# Designing a minibinder against futalosine hydrolase

The target is futalosine hydrolase from Sphingobacterium.

Target sequence: MNILVVAATKEEIVHSIPFLEENDVPYLISGVGMVSTTYTLTKALQTNKPDLLIQVGIGGILDTNAALGAVYQIETDEIFELGAEDRKNFISIEQLGFGKHRFTGRAPLLSKRLPEVPKAHGITVNKVHGSEESISRLLSRYNQPVVESMEGSALFFVSEQEQIPALQYRAISNYIEPRNKEMWQIGLAVKNINVFLRELLVHLL

Starting binder sequence: GDEAALRWLNTKLNKHIEEVKEKYEEGGHDYIYDLAEEFYDNNEELYEDEGDYSREELIDAIADDFEFALKVHDKFYDFFLAN

All structures and binding outcomes here are computed predictions, so experiments might show something different.

## The aromatic face of binder helix 3

If you try Phe76Trp and Phe80Val in the starting binder, what do you anticipate for binding?

Prediction: A decline. Originally, binder Phe76 rests against target Thr9, Glu12 and Ile186, and binder Phe80 against target Val128 and Trp184. Enlarging one ring and removing the other may spoil that fit, but the variant cannot be placed reliably, so its contacts are unknown.

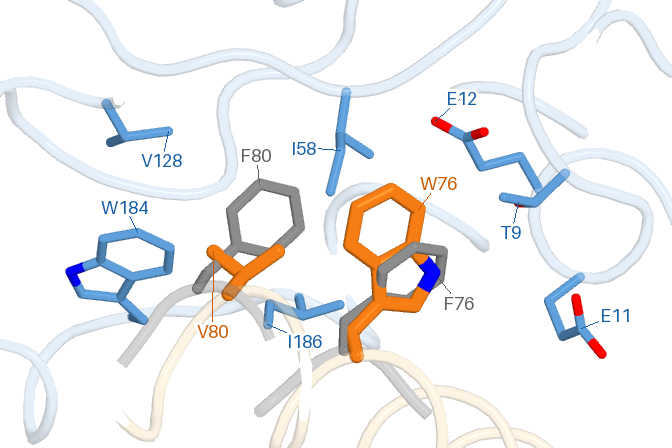
Phe76Trp and Phe80Val, with old side chains gray, new ones orange, and target residues including Thr9, Glu12, Val128, Trp184 and Ile186 blue. Here and below, any dashes link polar atoms that lie close in one sampled model; the text goes by what most predictions agree on, which may be fewer bonds.

True or false: relative to the starting design, Phe68Gln with Phe76Ser would favor binding?

Prediction: False; the pair disfavors it. Binder Phe68 lies against target Val14, His15, Val190 and Lys191. Replacing both this ring and binder Phe76 with smaller polar groups may remove too much hydrophobic surface, though no dependable model of the complex emerges.

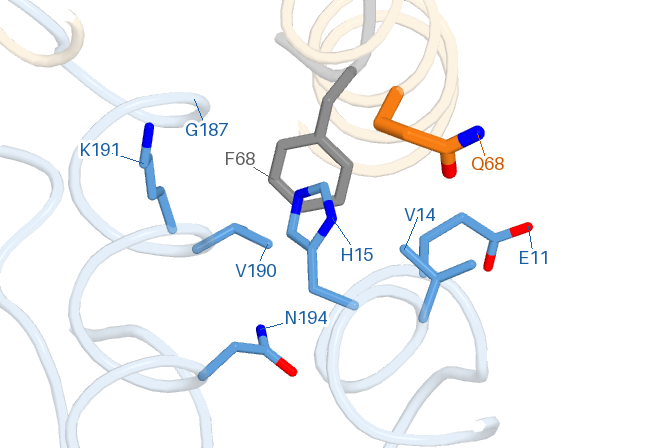
Phe68Gln beside target Val14, His15, Val190 and Lys191.

What do Leu6Lys and Phe79Ile do to binding?

Prediction: They weaken it, leaving the starting design as the running best. Binder Leu6 contacts target Leu188 and Lys191, while binder Phe79 meets target Met150. The new arrangement is uncertain, but the added lysine could repel target Lys191, and isoleucine may lack the ring's reach.

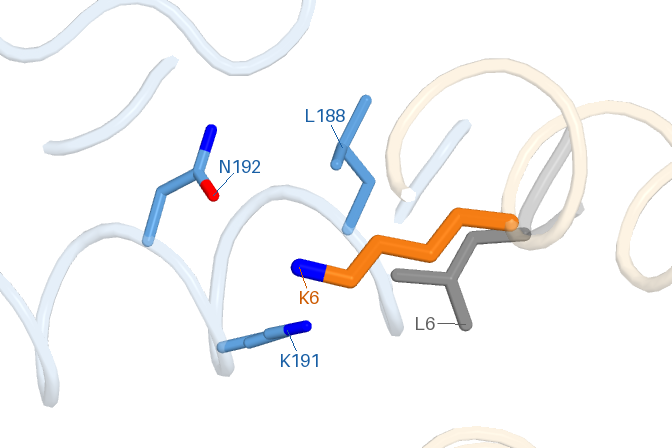
Leu6Lys, laid onto the earlier design's pose, near target Leu188, Lys191 and Asn192.

## The binder's helices and their margins

Before Asn10Asp and Phe68Lys go on the order sheet, do they hurt binding?

Prediction: No, they help greatly, and this design becomes the running best. In helix 1, binder Asn10 hydrogen-bonds to target Gln185; its replacement sits against target Gln185 and Gly187 and hydrogen-bonds to the backbone of Gly187 and Leu188. A target helix begins here, and a carboxylate plausibly suits the exposed NH groups of its first turn.

Binder Lys68 keeps the contacts with target Val14 and His15 but gives up Val190 and Lys191. Binder Val72, His73 and Lys75 gain contacts with target Glu11, Ile186 and Thr9, respectively. The credit belongs to the two substitutions together.

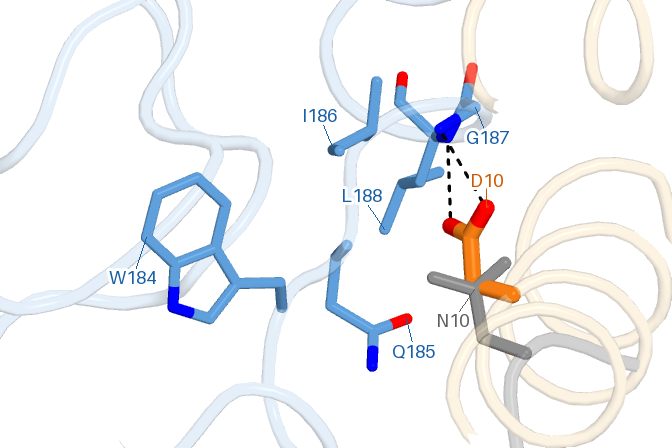
Asn10Asp beside the target stretch from Trp184 to Leu188.

What outcome would you anticipate from adding Ile17Phe and Leu81Phe?

Prediction: An improvement, and both are carried forward. Binder position 17 has no lasting target contact in either form. Binder Phe81 still leans on target Lys181 but loses the leucine's backbone hydrogen bond to it and its contact with target Trp184. Binder Arg7 gains contact with target Gln185. These changes do not readily explain the gain.

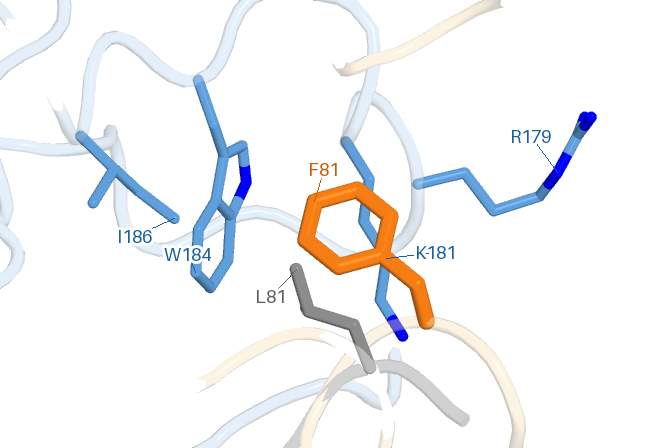
Leu81Phe near target Arg179, Lys181, Trp184 and Ile186.

True or false: relative to the running best, Leu9Phe with Ile32Met would favor binding?

Prediction: False; binding is about the same, and neither is kept. Neither binder position engages the target consistently, before or after. Binder Lys15 loses contact with target Glu182 at no evident cost.

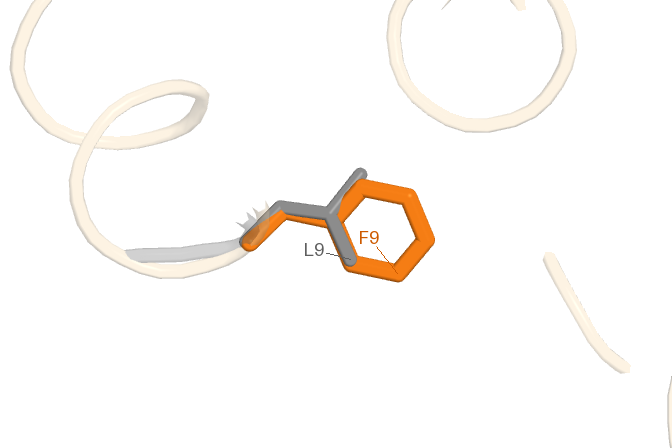
Leu9Phe, with no target residue close enough to be drawn.

## Around target Leu188, Lys191 and Glu11

What do Glu3Leu and Ala69Gln do to binding?

Prediction: They weaken it sharply. Binder position 3 touches target Leu188 either way, while binder Gln69 presses on target Gly187, which the alanine only grazes. Binder Leu6 loses target Leu188, and binder Arg7 loses both its contact with target Gln185 and its hydrogen bond to the backbone of target Leu68. The added bulk at position 69 may push helix 1 away.

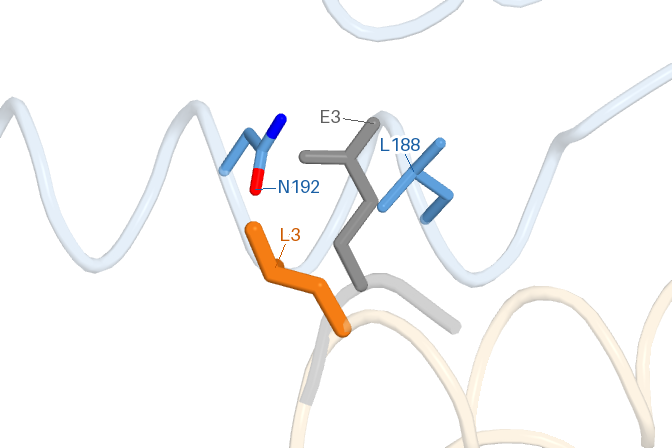
Glu3Leu near target Leu188 and Asn192.

Before I order Asp2Gln with Asp65Tyr, does the pair hurt binding?

Prediction: Yes, binding suffers badly. Binder position 2 only brushes target Lys191 in both forms. Binder Asp65, in helix 3, forms a salt bridge with that lysine; tyrosine lies against target His15 and Lys191 but cannot pair charges. Losing the short acidic side chain is a likely contributor.

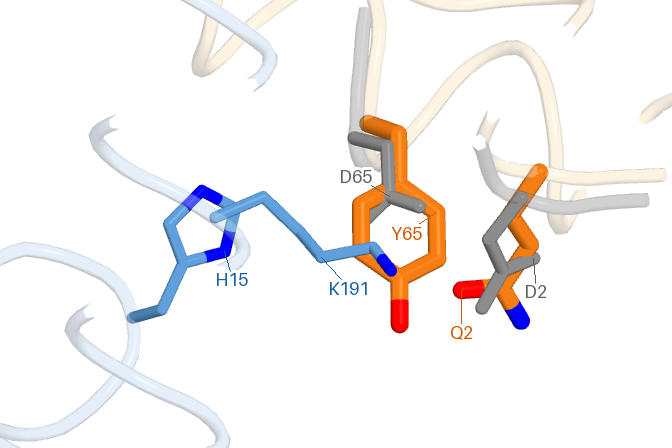
Asp65Tyr and Asp2Gln with target His15 and Lys191.

If you try Glu3Asp and Asp65Asn, what do you expect for binding?

Prediction: A decline. Binder Asp3 keeps the contact with target Leu188 and gains a salt bridge to target Lys191. Binder Asn65 loses its hold on that lysine and merely skims target His15. A bridge from position 3 apparently does not make up for the one from position 65.

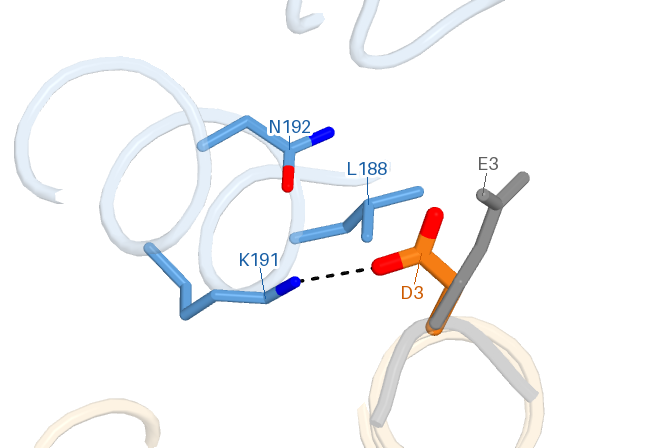
Glu3Asp beside target Leu188, Lys191 and Asn192.

True or false: relative to the running best, Tyr53Lys with Lys71Ile would favor binding?

Prediction: True, and both join the running best. Binder position 53 lies in a loop with no persistent target contact, and binder position 71 only grazes target Glu11 as either lysine or isoleucine. The contacts leave this gain unexplained.

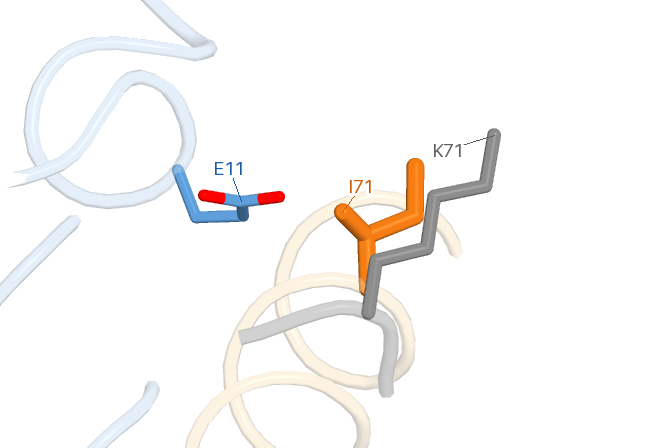
Lys71Ile near target Glu11.

What do Leu6His and Asp65Asn do to binding?

Prediction: They weaken it greatly. Binder His6 retains the leucine's contacts with target Leu188 and Lys191, though its more polar ring may suit them less well. Binder Asn65 again forfeits the salt bridge, and binder Val72 and His73 both lose target Ile186, suggesting a disturbance that spreads along helix 3.

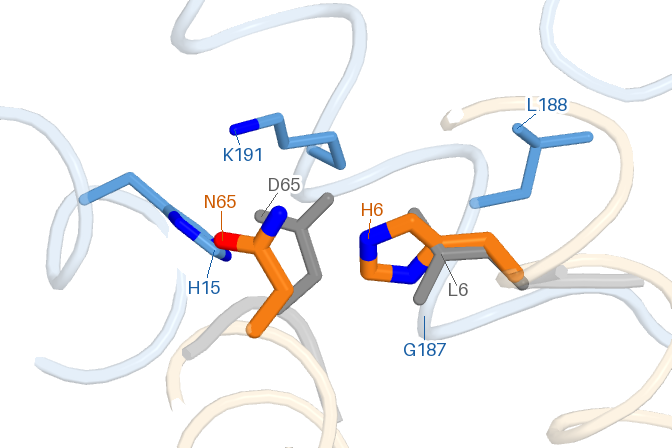
Leu6His and Asp65Asn with target His15, Gly187, Leu188 and Lys191.

## The target backbone from Glu182 to Leu188

Before Asp10Gln and Asn14Leu are ordered, do they hurt binding?

Prediction: Yes, severely. In the running best, binder Asp10 hydrogen-bonds to the backbone of target Ile186, Gly187 and Leu188; the longer, neutral glutamine loses the Leu188 bond. Binder Asn14 bonds to the backbone of target Glu182 and Trp184, whereas leucine simply rests on target Lys181 and Glu182. Binder Val72 and His73 also lose target Ile186. Nonpolar contact seems a poor exchange for these hydrogen bonds.

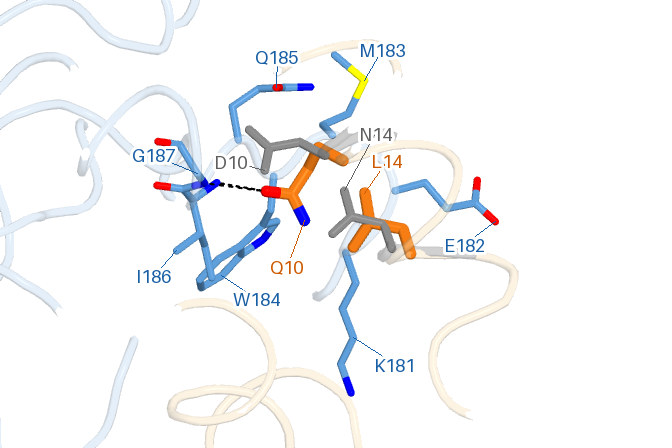
Asp10Gln and Asn14Leu along the target stretch from Lys181 to Gly187.

What would you anticipate for binding with Asp10Ile and Ile71Lys?

Prediction: A steep decline. The binder has no trustworthy placement, so its new contacts are unknown. Binder position 71, at the fringe by target Glu11, returns to its starting residue. Position 10 is the likelier cause, since an isoleucine side chain cannot hydrogen-bond to the target backbone.

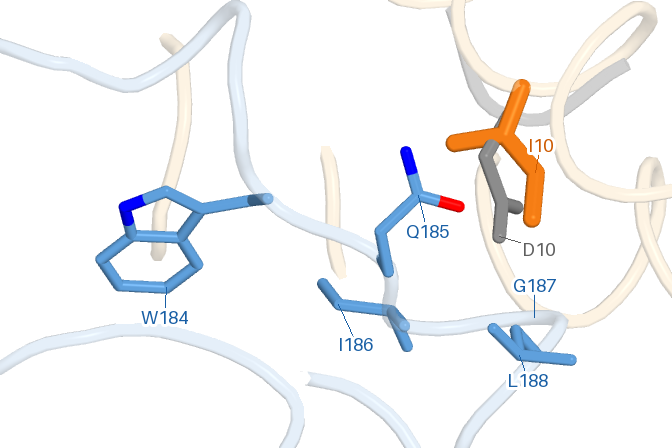
Asp10Ile with target Gln185, Ile186, Gly187 and Leu188.

True or false: relative to the running best, Asp10Asn with Asp65Glu would favor binding?

Prediction: False; the pair strongly disfavors it. Binder Asn10 still touches target Gln185, but bonds to the backbone of target Trp184 instead of Ile186, Gly187 and Leu188. Binder Glu65 preserves the salt bridge. Binder Phe76 gains target Ile186, while binder Lys68 loses target Val14 and binder Val72 loses target Glu11 and Ile186. Asparagine is about the size of aspartate, which suggests that charge matters at position 10.

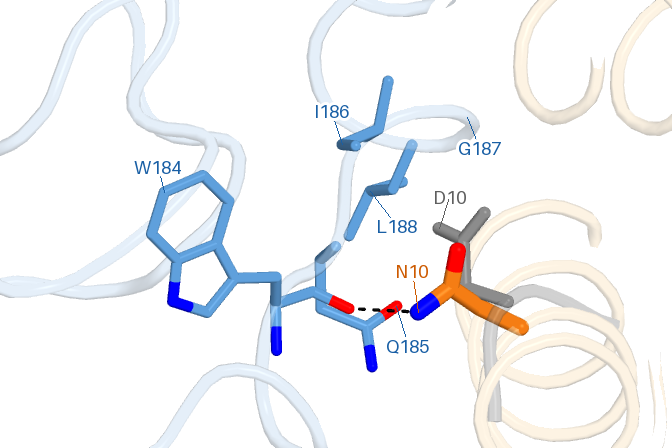
Asp10Asn beside target Trp184 through Leu188.

## Binder helix 3 and its neighbor, helix 1

What do Phe76Arg and Phe79His do to binding?

Prediction: They weaken it drastically. In the running best, binder Phe76 lies against target Glu12 and binder Phe79 against target Val128. Arginine might seem a natural partner for glutamate, but the variant yields no reliable bound arrangement. This surface may prefer the shape and nonpolar character of phenylalanine.

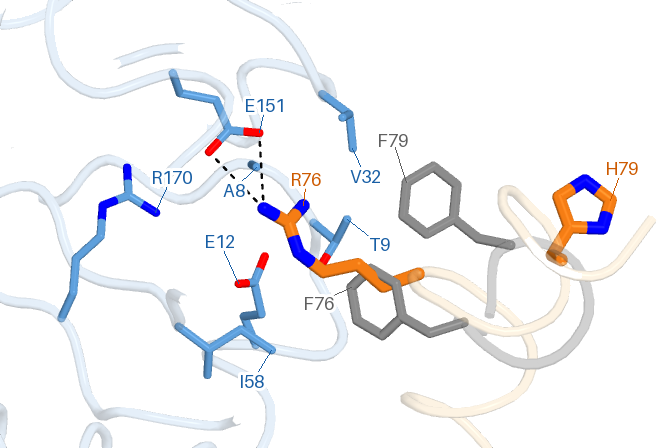
Phe76Arg and Phe79His near target residues including Thr9, Glu12, Ile58 and Glu151.

Before I put Asp65Glu and Leu70Tyr on the order sheet, do they hurt binding?

Prediction: Yes, binding suffers. Binder Glu65 keeps both the contact and the salt bridge with target Lys191, and binder position 70 has no stable target contact either way. The contacts offer no explanation, though glutamate's extra length or tyrosine's bulk within the binder could carry a cost.

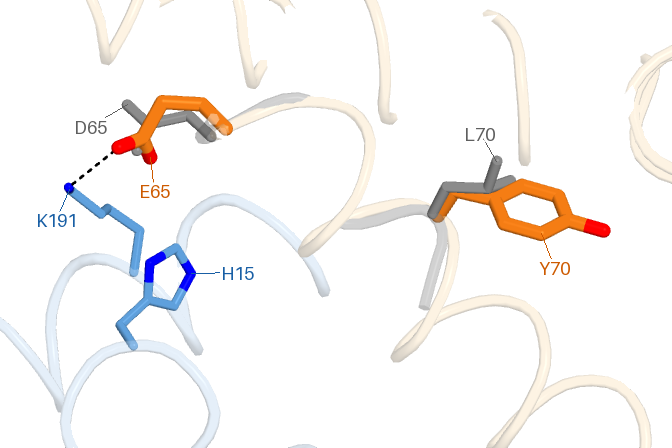
Asp65Glu and Leu70Tyr with target His15 and Lys191.

If you try Asp10Leu and Phe79Met, what outcome do you anticipate?

Prediction: A large decline in binding. The modelled complex is too uncertain to show new contacts. Leucine cannot reproduce the hydrogen bonds from binder Asp10's side chain to the target backbone, and flexible methionine may cover target Val128 less well than a ring does.

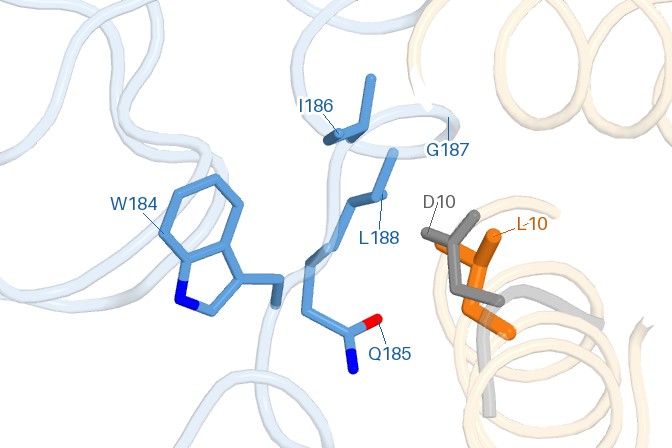
Asp10Leu near target Trp184, Gln185, Ile186, Gly187 and Leu188.

True or false: relative to the running best, Lys75Arg with Phe81Asp would favor binding?

Prediction: False; binding is far weaker. Binder Lys75 rests on target Thr9 and Glu11, whereas arginine scarcely reaches Thr9. Binder Asp81 keeps the contact with target Lys181, adding salt bridges to it and target Arg179, plus a backbone hydrogen bond to Arg179. Yet binder Asp10 no longer nestles against target Gly187, and binder Phe76 loses target Glu12. The new charge pairs may come at the expense of the overall fit.

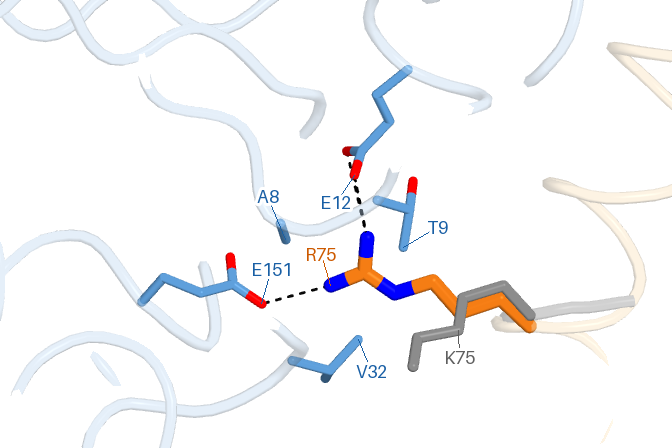
Lys75Arg, with the old binder laid onto the new pose, near target Ala8, Thr9, Glu12, Val32 and Glu151.

## The whole interface

The best design overall carries Asn10Asp, Ile17Phe, Tyr53Lys, Phe68Lys, Lys71Ile and Leu81Phe. It is predicted to bind far better than the starting design, with a confidently modelled interface.

Final binder sequence: GDEAALRWLDTKLNKHFEEVKEKYEEGGHDYIYDLAEEFYDNNEELYEDEGDKSREELIDAIADDFEKALIVHDKFYDFFFAN

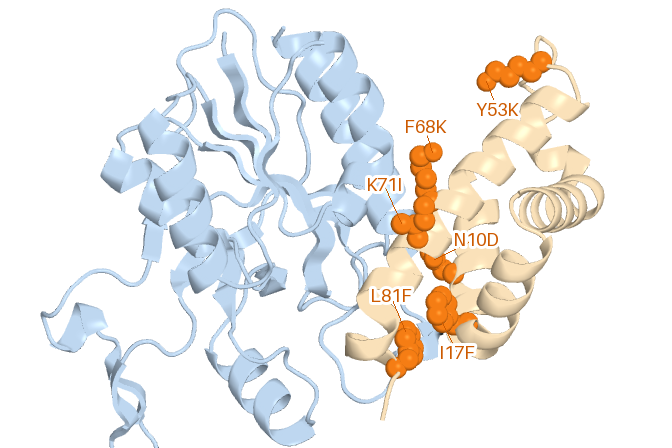
The whole final complex, with the target pale blue, the binder pale orange, and side chains that differ from the start as orange spheres.

What does this target want from a binder?

In helix 1, the predictions favor a short, negatively charged aspartate at position 10, facing the backbone of target Ile186, Gly187 and Leu188. They also favor keeping the hydrogen-bonding binder Asn14 and the nonpolar binder Leu6, which lies against target Leu188 and Lys191.

In helix 3, they favor aspartate at 65 to pair with target Lys191, a small residue at 69, and lysines at 68 and 75. Binder Val72 and His73 cover target Ile186, while phenylalanines at binder positions 76, 79 and 80 meet target Glu12, Val128 and Trp184, respectively.

The predictions discourage neutral residues at binder position 10, replacing Asp65 or those phenylalanines, and trading established packing for new salt bridges. Because every design changes two residues at once, each single-position preference remains an inference.